Designing a minibinder against a cyanobacterial S23 ribosomal protein

The starting design is a helical minibinder of 94 residues that lays its first two helices across the target, an S23 ribosomal protein from Cyanophyceae.

Target sequence: MSQFLTRKQRYIIDQLPIRLGGIAANLARVNSFGKNPKNSKLVASLLRESAWFIEWSAPDTSLEFALELVEIQRQIVRWLADWSRIWNDELEREIVLAKSQNWSESLLIRSGLLEP

Starting binder: EEEEEEEEEEEEEELEELFRILLSGFLAMMKKAKKGGSGDALKVLYYFDPYFDAIEDLASKILKNFGLSPEKSKEYEEAAESILEFLRELREEA

A model of the two together, with the target as the first chain:
Amino acid sequence: MSQFLTRKQRYIIDQLPIRLGGIAANLARVNSFGKNPKNSKLVASLLRESAWFIEWSAPDTSLEFALELVEIQRQIVRWLADWSRIWNDELEREIVLAKSQNWSESLLIRSGLLEP
Amino acid sequence: EEEEEEEEEEEEEELEELFRILLSGFLAMMKKAKKGGSGDALKVLYYFDPYFDAIEDLASKILKNFGLSPEKSKEYEEAAESILEFLRELREEA
């Protein structure tokens, strides 16, 4: 049954804290896998999936949380629109990794998955 | 030739998907501001400029790299008109 569902359909079945955790997990993986310069395509796909997850979860959050999520989405979109330049510039690449990790930690705290 | 055309088609599709994603975030904010009353409307208006800049930059990249078919140009114009109409409504409520 689940193998016939789209990615969106599988994602929105989960409750909001789990959905936000999925965003945080992908952003942590951006930092982890992005340390290897050969992982450009993988890192881009993790960012794109994070932007999709934000699209599919932000409507269900409070306004203030939604504003934070769409700021992340906006930055991801700007990076992906210029990805070759961003990834091939060591400084820009490190910024992607550092920001993604910070967003992941903030989202975990805000999602309620981390006690208290 | 075919390889170049395929790469341009893939890049165009990626930029268009990114535009759709960015618009979806803007629409989510608009919907929440509409529900939340004047205080929430002011919050959305405060953050609007950076988001609008991102929409404009991405639209410019699509235009610069690929041009727009009449169908896609109309689609983007309709999205822009919807955003402007919502902003008018939001300002009147604030």

In the middle of the interface, binder Leu18, Ile21 and Leu22 meet a patch that includes target Trp52, Val77, Leu80 and Ala81. Around them, binder Glu14, Arg20 and Asp57 form salt bridges with target Arg48, Glu55 and Arg78, respectively.

All structures and binding effects here are predictions from computer models, not measurements. Each trial mutates the best binder so far, called the parent, which is replaced only when a variant is predicted to bind better.

Does Ala28→Phe make the binder stick better to the target? Yes, it improves predicted binding. In the first helix, alanine only grazes target Pro59, whereas the ring lies against Ala58, Pro59, Ala66 and Val70. Covering this nonpolar patch probably outweighs the contacts that binder Lys32 loses there. This variant becomes the parent.

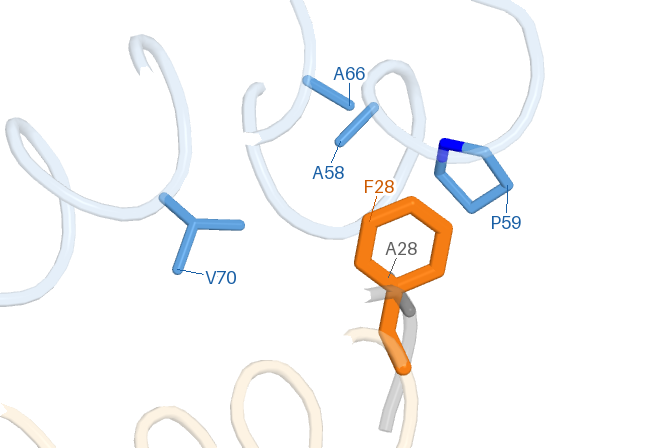
Ala28→Phe beside target Ala58, Pro59, Ala66 and Val70, with the old side chain gray, the new one orange and target residues blue. Only one of the repeated predictions is pictured each time, with dashes for its possible hydrogen bonds; a bond that most other predictions lack is treated as absent in the text.

Do Arg20→Glu and Asp57→Glu affect how the binder binds? They seem to: predicted binding weakens greatly, and no reliable bound arrangement emerges. The first puts a negative charge where arginine pairs with target Glu55, which may cause repulsion. The second keeps the charge facing target Arg78 but extends its reach. Their effects cannot be separated.

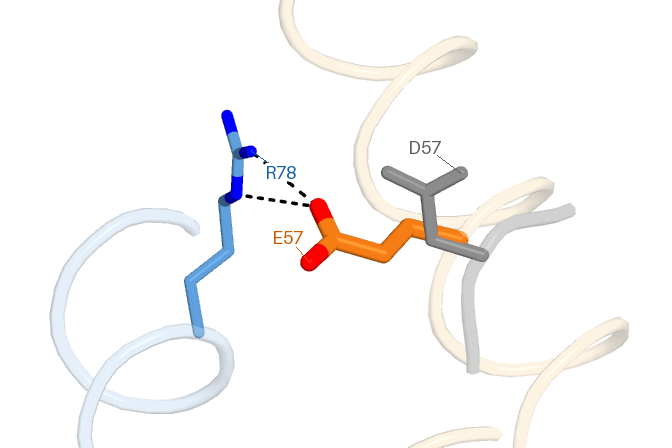
Asp57→Glu beside target Arg78.

How does the variant with Glu14→Leu and Leu18→Ile fare against the parent? Far worse in the prediction, with its placement uncertain. Leucine cannot keep the salt bridge to target Arg48, and isoleucine, branching closer to the backbone, may fit less well against target Val77, Leu80 and Ala81.

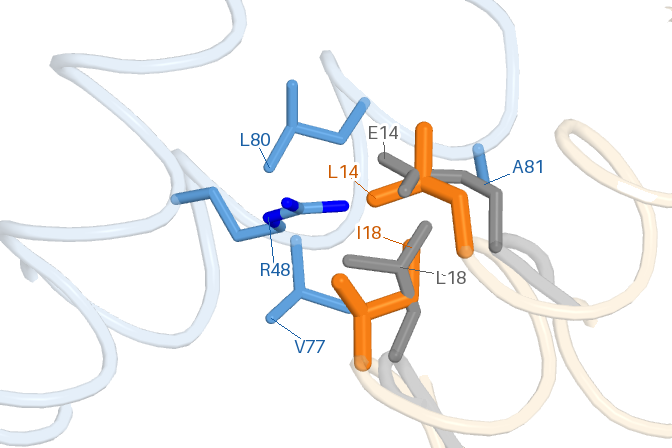
Glu14→Leu and Leu18→Ile with target Arg48, Val77, Leu80 and Ala81.

Do Phe28→Leu and Asp57→Tyr strengthen the binder's hold? Yes, modelled binding improves. Leucine keeps target Ala58 and Pro59 but lets go of Ala66 and Val70, while binder Lys32 regains its hydrogen bond to the target's Pro59 backbone. On the second helix, tyrosine trades a salt bridge for packing against target Arg78 and Asp82 and a hydrogen bond to Asp82. Either mutation could explain the gain, and both are carried forward.

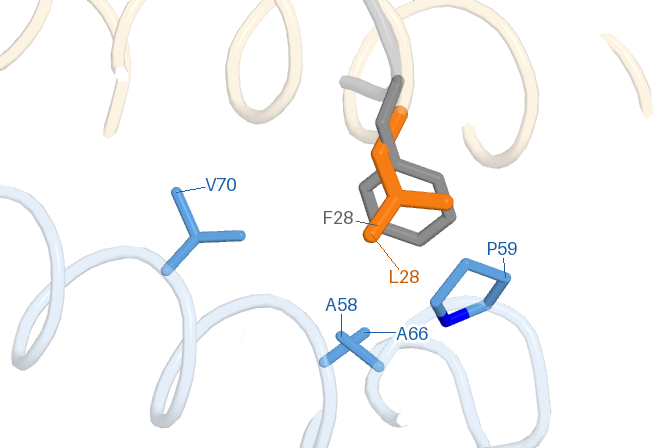
Phe28→Leu with target Ala58, Pro59, Ala66 and Val70.

Is binding affected by Glu14→Asp, Asp40→Tyr and Tyr57→Leu? Apparently so: it is predicted to weaken. The shorter aspartate still pairs with target Arg48 but no longer packs against it, and binder residue 40, in a loop, touches target Leu63 either way. Leucine at 57 makes no lasting contact, so losing the tyrosine's hold is a plausible cause.

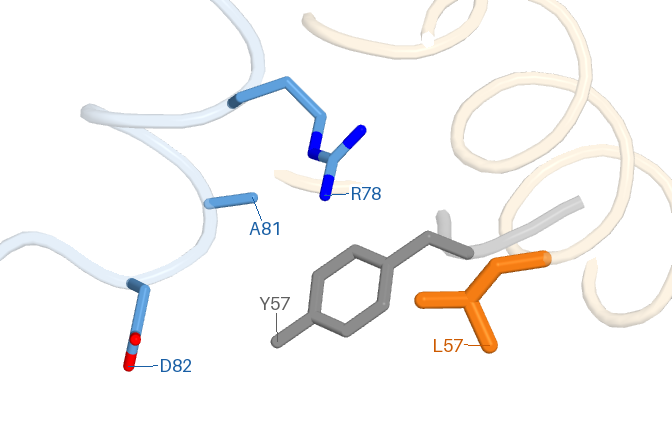
Tyr57→Leu near target Arg78, Ala81 and Asp82.

How do Gly25→Asn, Leu28→Phe and Tyr51→Leu compare with the parent? Together they are predicted to fare better. Where glycine offers almost nothing, asparagine packs against target Glu55 and Val70 and hydrogen bonds to Gln73. Leucine at 51 gives up the tyrosine's bond to that same glutamine but stays against target Val70 and Arg74, so the bond effectively changes hands. The restored Phe28 packs only against target Pro59. No single mutation can take the credit, and all three enter the parent.

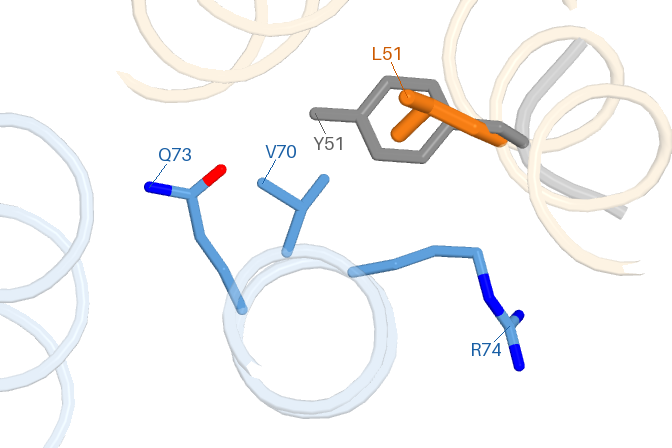
Tyr51→Leu with target Val70, Gln73 and Arg74.

Do Leu18→His and Ala54→Leu help the binder stick? No, predicted binding is much worse, and the model cannot place the binder with confidence. Histidine brings a polar ring to the nonpolar target Val77, Leu80 and Ala81, while leucine adds bulk where alanine sits against target Arg74 and Arg78.

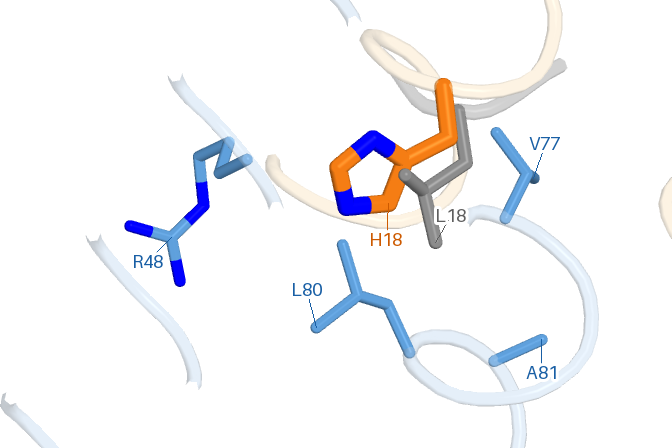
Leu18→His near target Arg48, Val77, Leu80 and Ala81.

Does combining Leu18→His, Met29→Val and Ala54→Leu influence binding? It seems to: computed binding drops sharply, again without a dependable structure. Valine shortens a side chain that spans target Ala66, Leu67 and Val70, but the other two mutations already fare this badly without it.

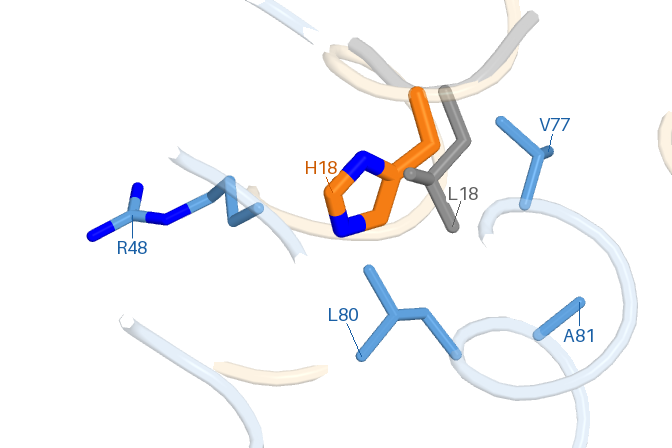
Leu18→His beside target Val77, Leu80 and Ala81.

How does the binder do with Leu22→Ala, Tyr57→Phe and Lys61→Tyr? Far worse than the parent in the model, which settles on no clear complex. Alanine offers less surface to target Gln73 and Val77. The other mutations remove the hydroxyl and the positive charge that engage target Asp82, possibly leaving that acid without a partner.

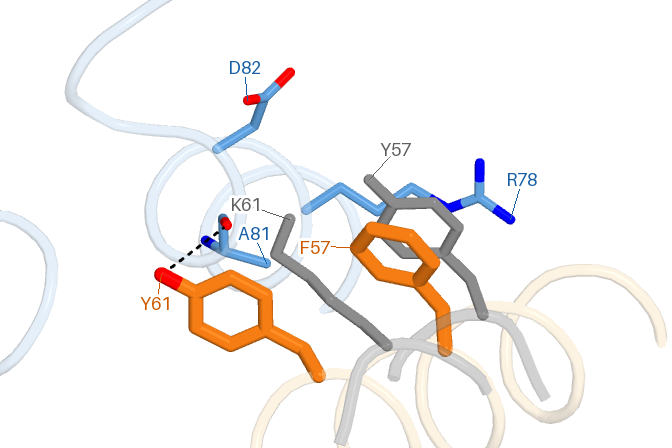
Tyr57→Phe and Lys61→Tyr with target Arg78, Ala81 and Asp82.

Do Leu18→His and Glu81→Lys give tighter binding? No, the prediction is far worse, and the binder's position is unresolved. Binder Glu81 lies on the third helix with no regular target contact, so suspicion falls mainly on the loss of leucine, though reversing a charge could act indirectly.

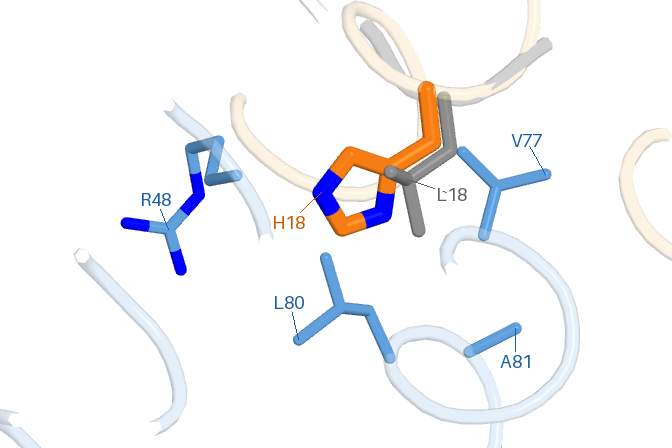
Leu18→His with target Arg48, Val77, Leu80 and Ala81.

Do Tyr57→Phe, Leu58→Gln and Lys61→Ala make a difference? They appear to: predicted binding falls steeply, leaving no trustworthy picture of the complex. Both polar links to target Asp82 are again removed, and polar glutamine replaces a leucine that brushes target Val77 and Ala81.

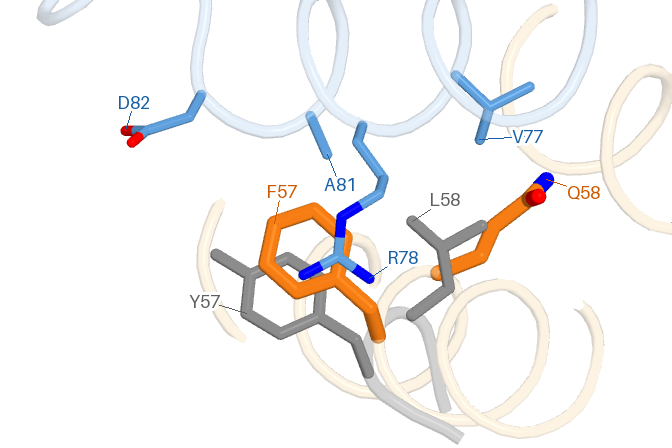
Tyr57→Phe and Leu58→Gln near target Val77, Arg78, Ala81 and Asp82.

How does Leu18→His fare on its own? Far worse than the parent, by prediction. Histidine keeps target Val77 but loses Leu80 and Ala81, and binder Ile21 slips off target Trp52. This mutation alone is enough for a large loss, probably because a flat, polar ring suits the patch poorly.

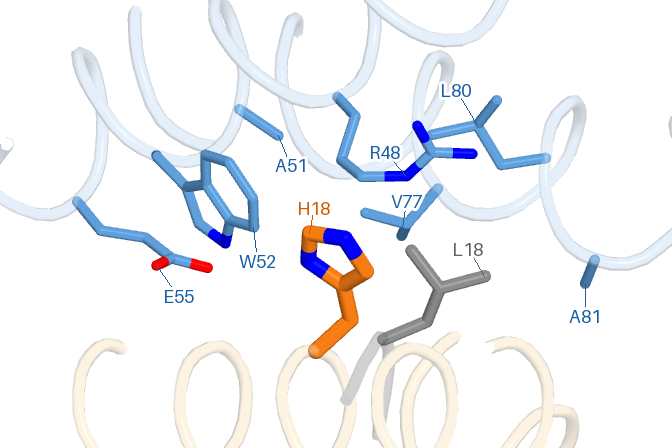
Leu18→His amid target Arg48, Trp52, Val77, Leu80 and Ala81.

Does Leu18→His with Ser24→Arg improve the binder's grip? No, it is expected to be much weaker. Histidine now touches target Arg48, Val77 and Leu80 but still misses Ala81. Arginine forms a salt bridge with target Glu55, which serine hardly reaches, but binder Arg20 loses its own, so the bridge merely moves.

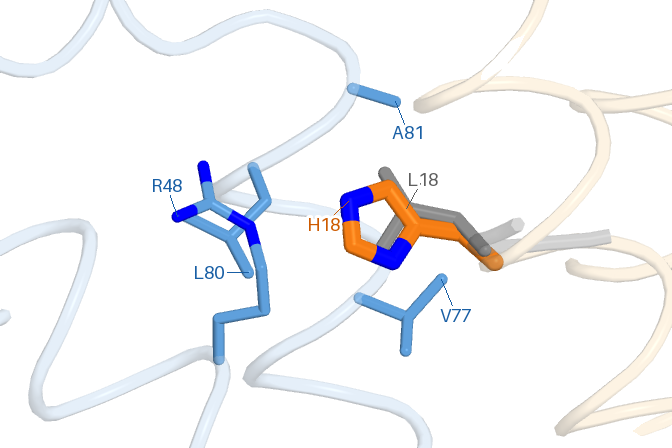
Leu18→His alongside target Arg48, Val77 and Leu80.

Do Ile21→Asn and Leu22→Val alter binding? They seem to: modelled binding weakens greatly. Asparagine stays on target Trp52 but swaps Gln73 for Glu55, and valine adds target Arg74 to Gln73 and Val77. Nearby, binder Leu18 loses target Leu80. Though contacts persist, smaller side chains, one of them polar, probably seal the central interface less well.

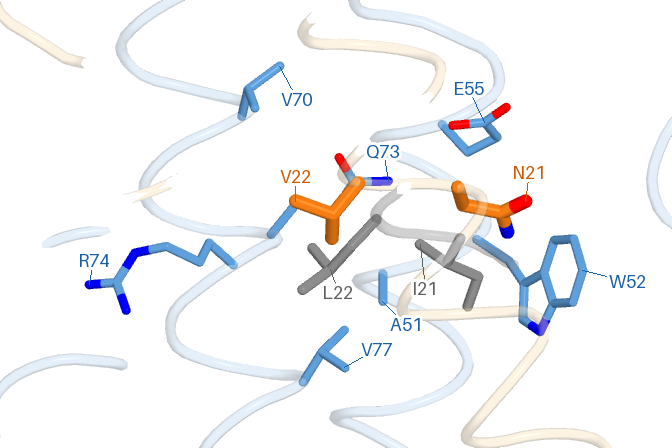
Ile21→Asn and Leu22→Val with target Trp52, Glu55, Gln73, Arg74 and Val77.

How does the Asn25→His and Met29→Val variant measure up to the parent? It is predicted to fare worse. Histidine leaves target Glu55 but keeps the bond to Gln73, adds one to the Ala66 backbone and reaches Ala58 and Leu69. Valine loses the methionine's contact with target Val70. With so much gained, the contacts do not readily explain the result.

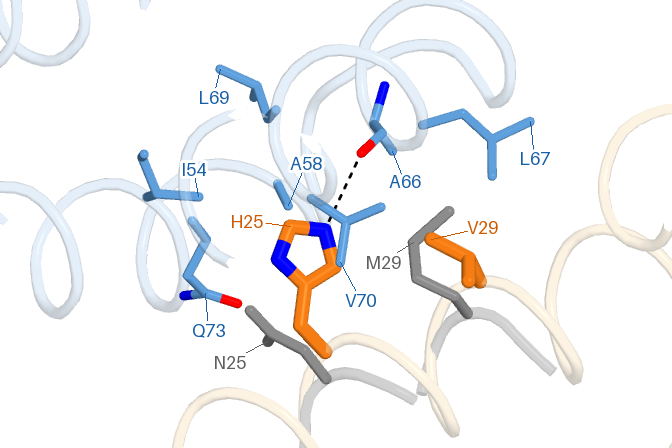
Asn25→His and Met29→Val with target Ala58, Ala66, Leu69, Val70 and Gln73.

Do Ala33→Ser and Tyr57→Leu make the binder hold on better? No, computed binding is far worse. Serine touches target Leu63 just as alanine does, but leucine only skims target Arg78 and leaves Asp82, which also loses its salt bridge with binder Lys61. That points toward the tyrosine's loss, without clearing the serine.

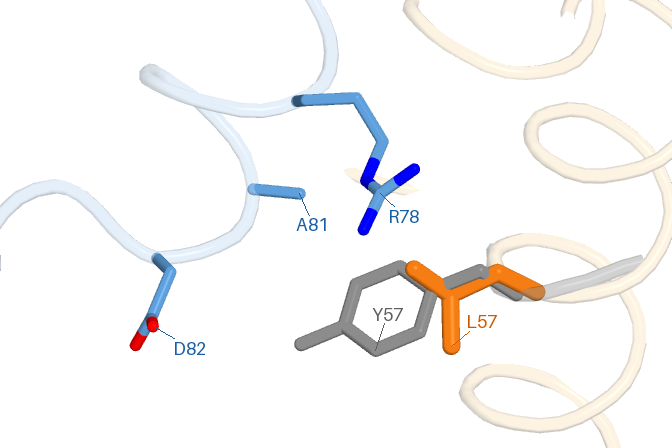
Tyr57→Leu beside target Arg78, Ala81 and Asp82.

Does binding respond to Leu18→Phe, Phe28→Tyr and Lys61→Ile? It seems to: predicted binding weakens severely, and no convincing complex forms. Phenylalanine is nonpolar but may be too bulky for the leucine's place. Tyrosine adds a hydroxyl near target Pro59, and isoleucine cannot form a salt bridge with target Asp82.

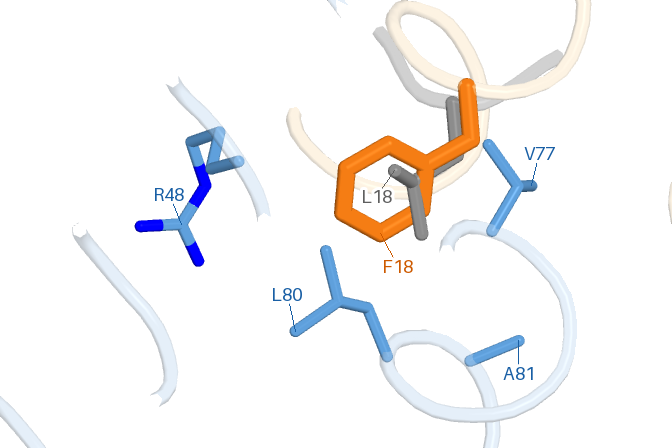
Leu18→Phe with target Arg48, Val77, Leu80 and Ala81.

How do Glu14→Pro, Phe28→Tyr and Pro50→Tyr fare together? Far worse than the parent, according to the model. Proline loses target Arg48 and may distort the first helix, although binder Glu13 takes over the salt bridge. Tyr28 adds target Ala58 and Ala66 to Pro59, and Tyr50 keeps target Arg74. Binder Lys32 also loses a hydrogen bond to the target's Thr61 backbone, so the cause is unclear.

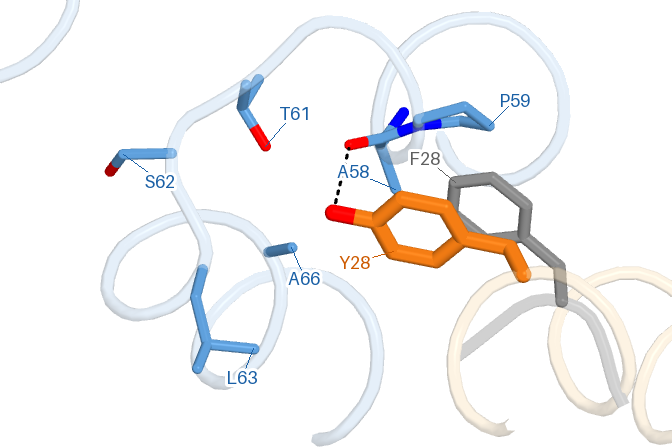
Phe28→Tyr near target Ala58, Pro59, Thr61 and Ala66.

Does Ala54→Leu alone make the binder stick better? No, it makes predicted binding worse. Leucine keeps target Arg74 and Arg78 and adds Val77, but binder Leu22 loses target Gln73. The extra bulk may disturb the neighboring packing.

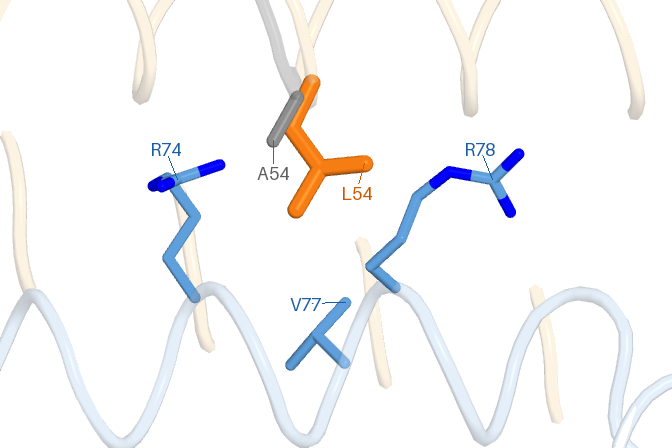
Ala54→Leu with target Arg74, Val77 and Arg78.

The best design overall comes from the sixth trial and carries Gly25→Asn, Ala28→Phe, Tyr51→Leu and Asp57→Tyr. It is predicted to bind far better than the starting design, with a confidently modelled interface.

Final binder: EEEEEEEEEEEEEELEELFRILLSNFLFMMKKAKKGGSGDALKVLYYFDPLFDAIEYLASKILKNFGLSPEKSKEYEEAAESILEFLRELREEA

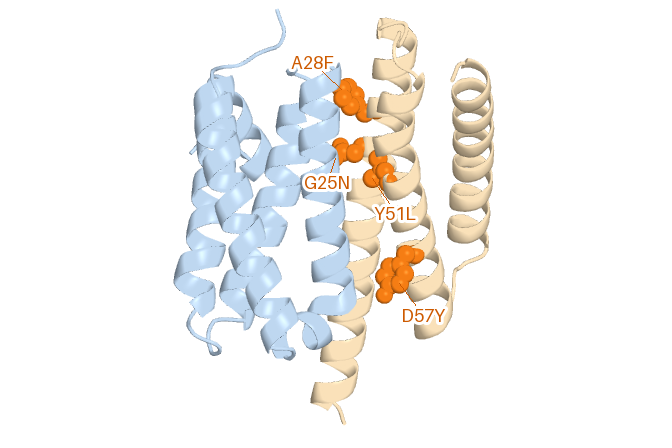
The whole final complex, with the target pale blue, the binder pale orange and side chains that differ from the start as orange spheres.

So what does this target want from a binder? The predictions favor a central row of aliphatic side chains: binder Leu18 against target Val77, Leu80 and Ala81, with Ile21 and Leu22 alongside. They favor a sizeable nonpolar residue at binder position 28, by target Pro59, and small alanine over leucine at 54. These preferences are clearest at 18, 28 and 54, where mutations are tested alone.

With less certainty, they favor binder Asn25 bonding to target Gln73, with Leu51 and Met29 covering target Val70, and binder Tyr57 and Lys61 engaging target Asp82. At the rim, they favor keeping binder Glu14 opposite target Arg48 and Arg20 opposite Glu55. They argue against polar or smaller residues in the central row, against stripping target Asp82 of its partners, and against assuming that extra contacts mean a better fit.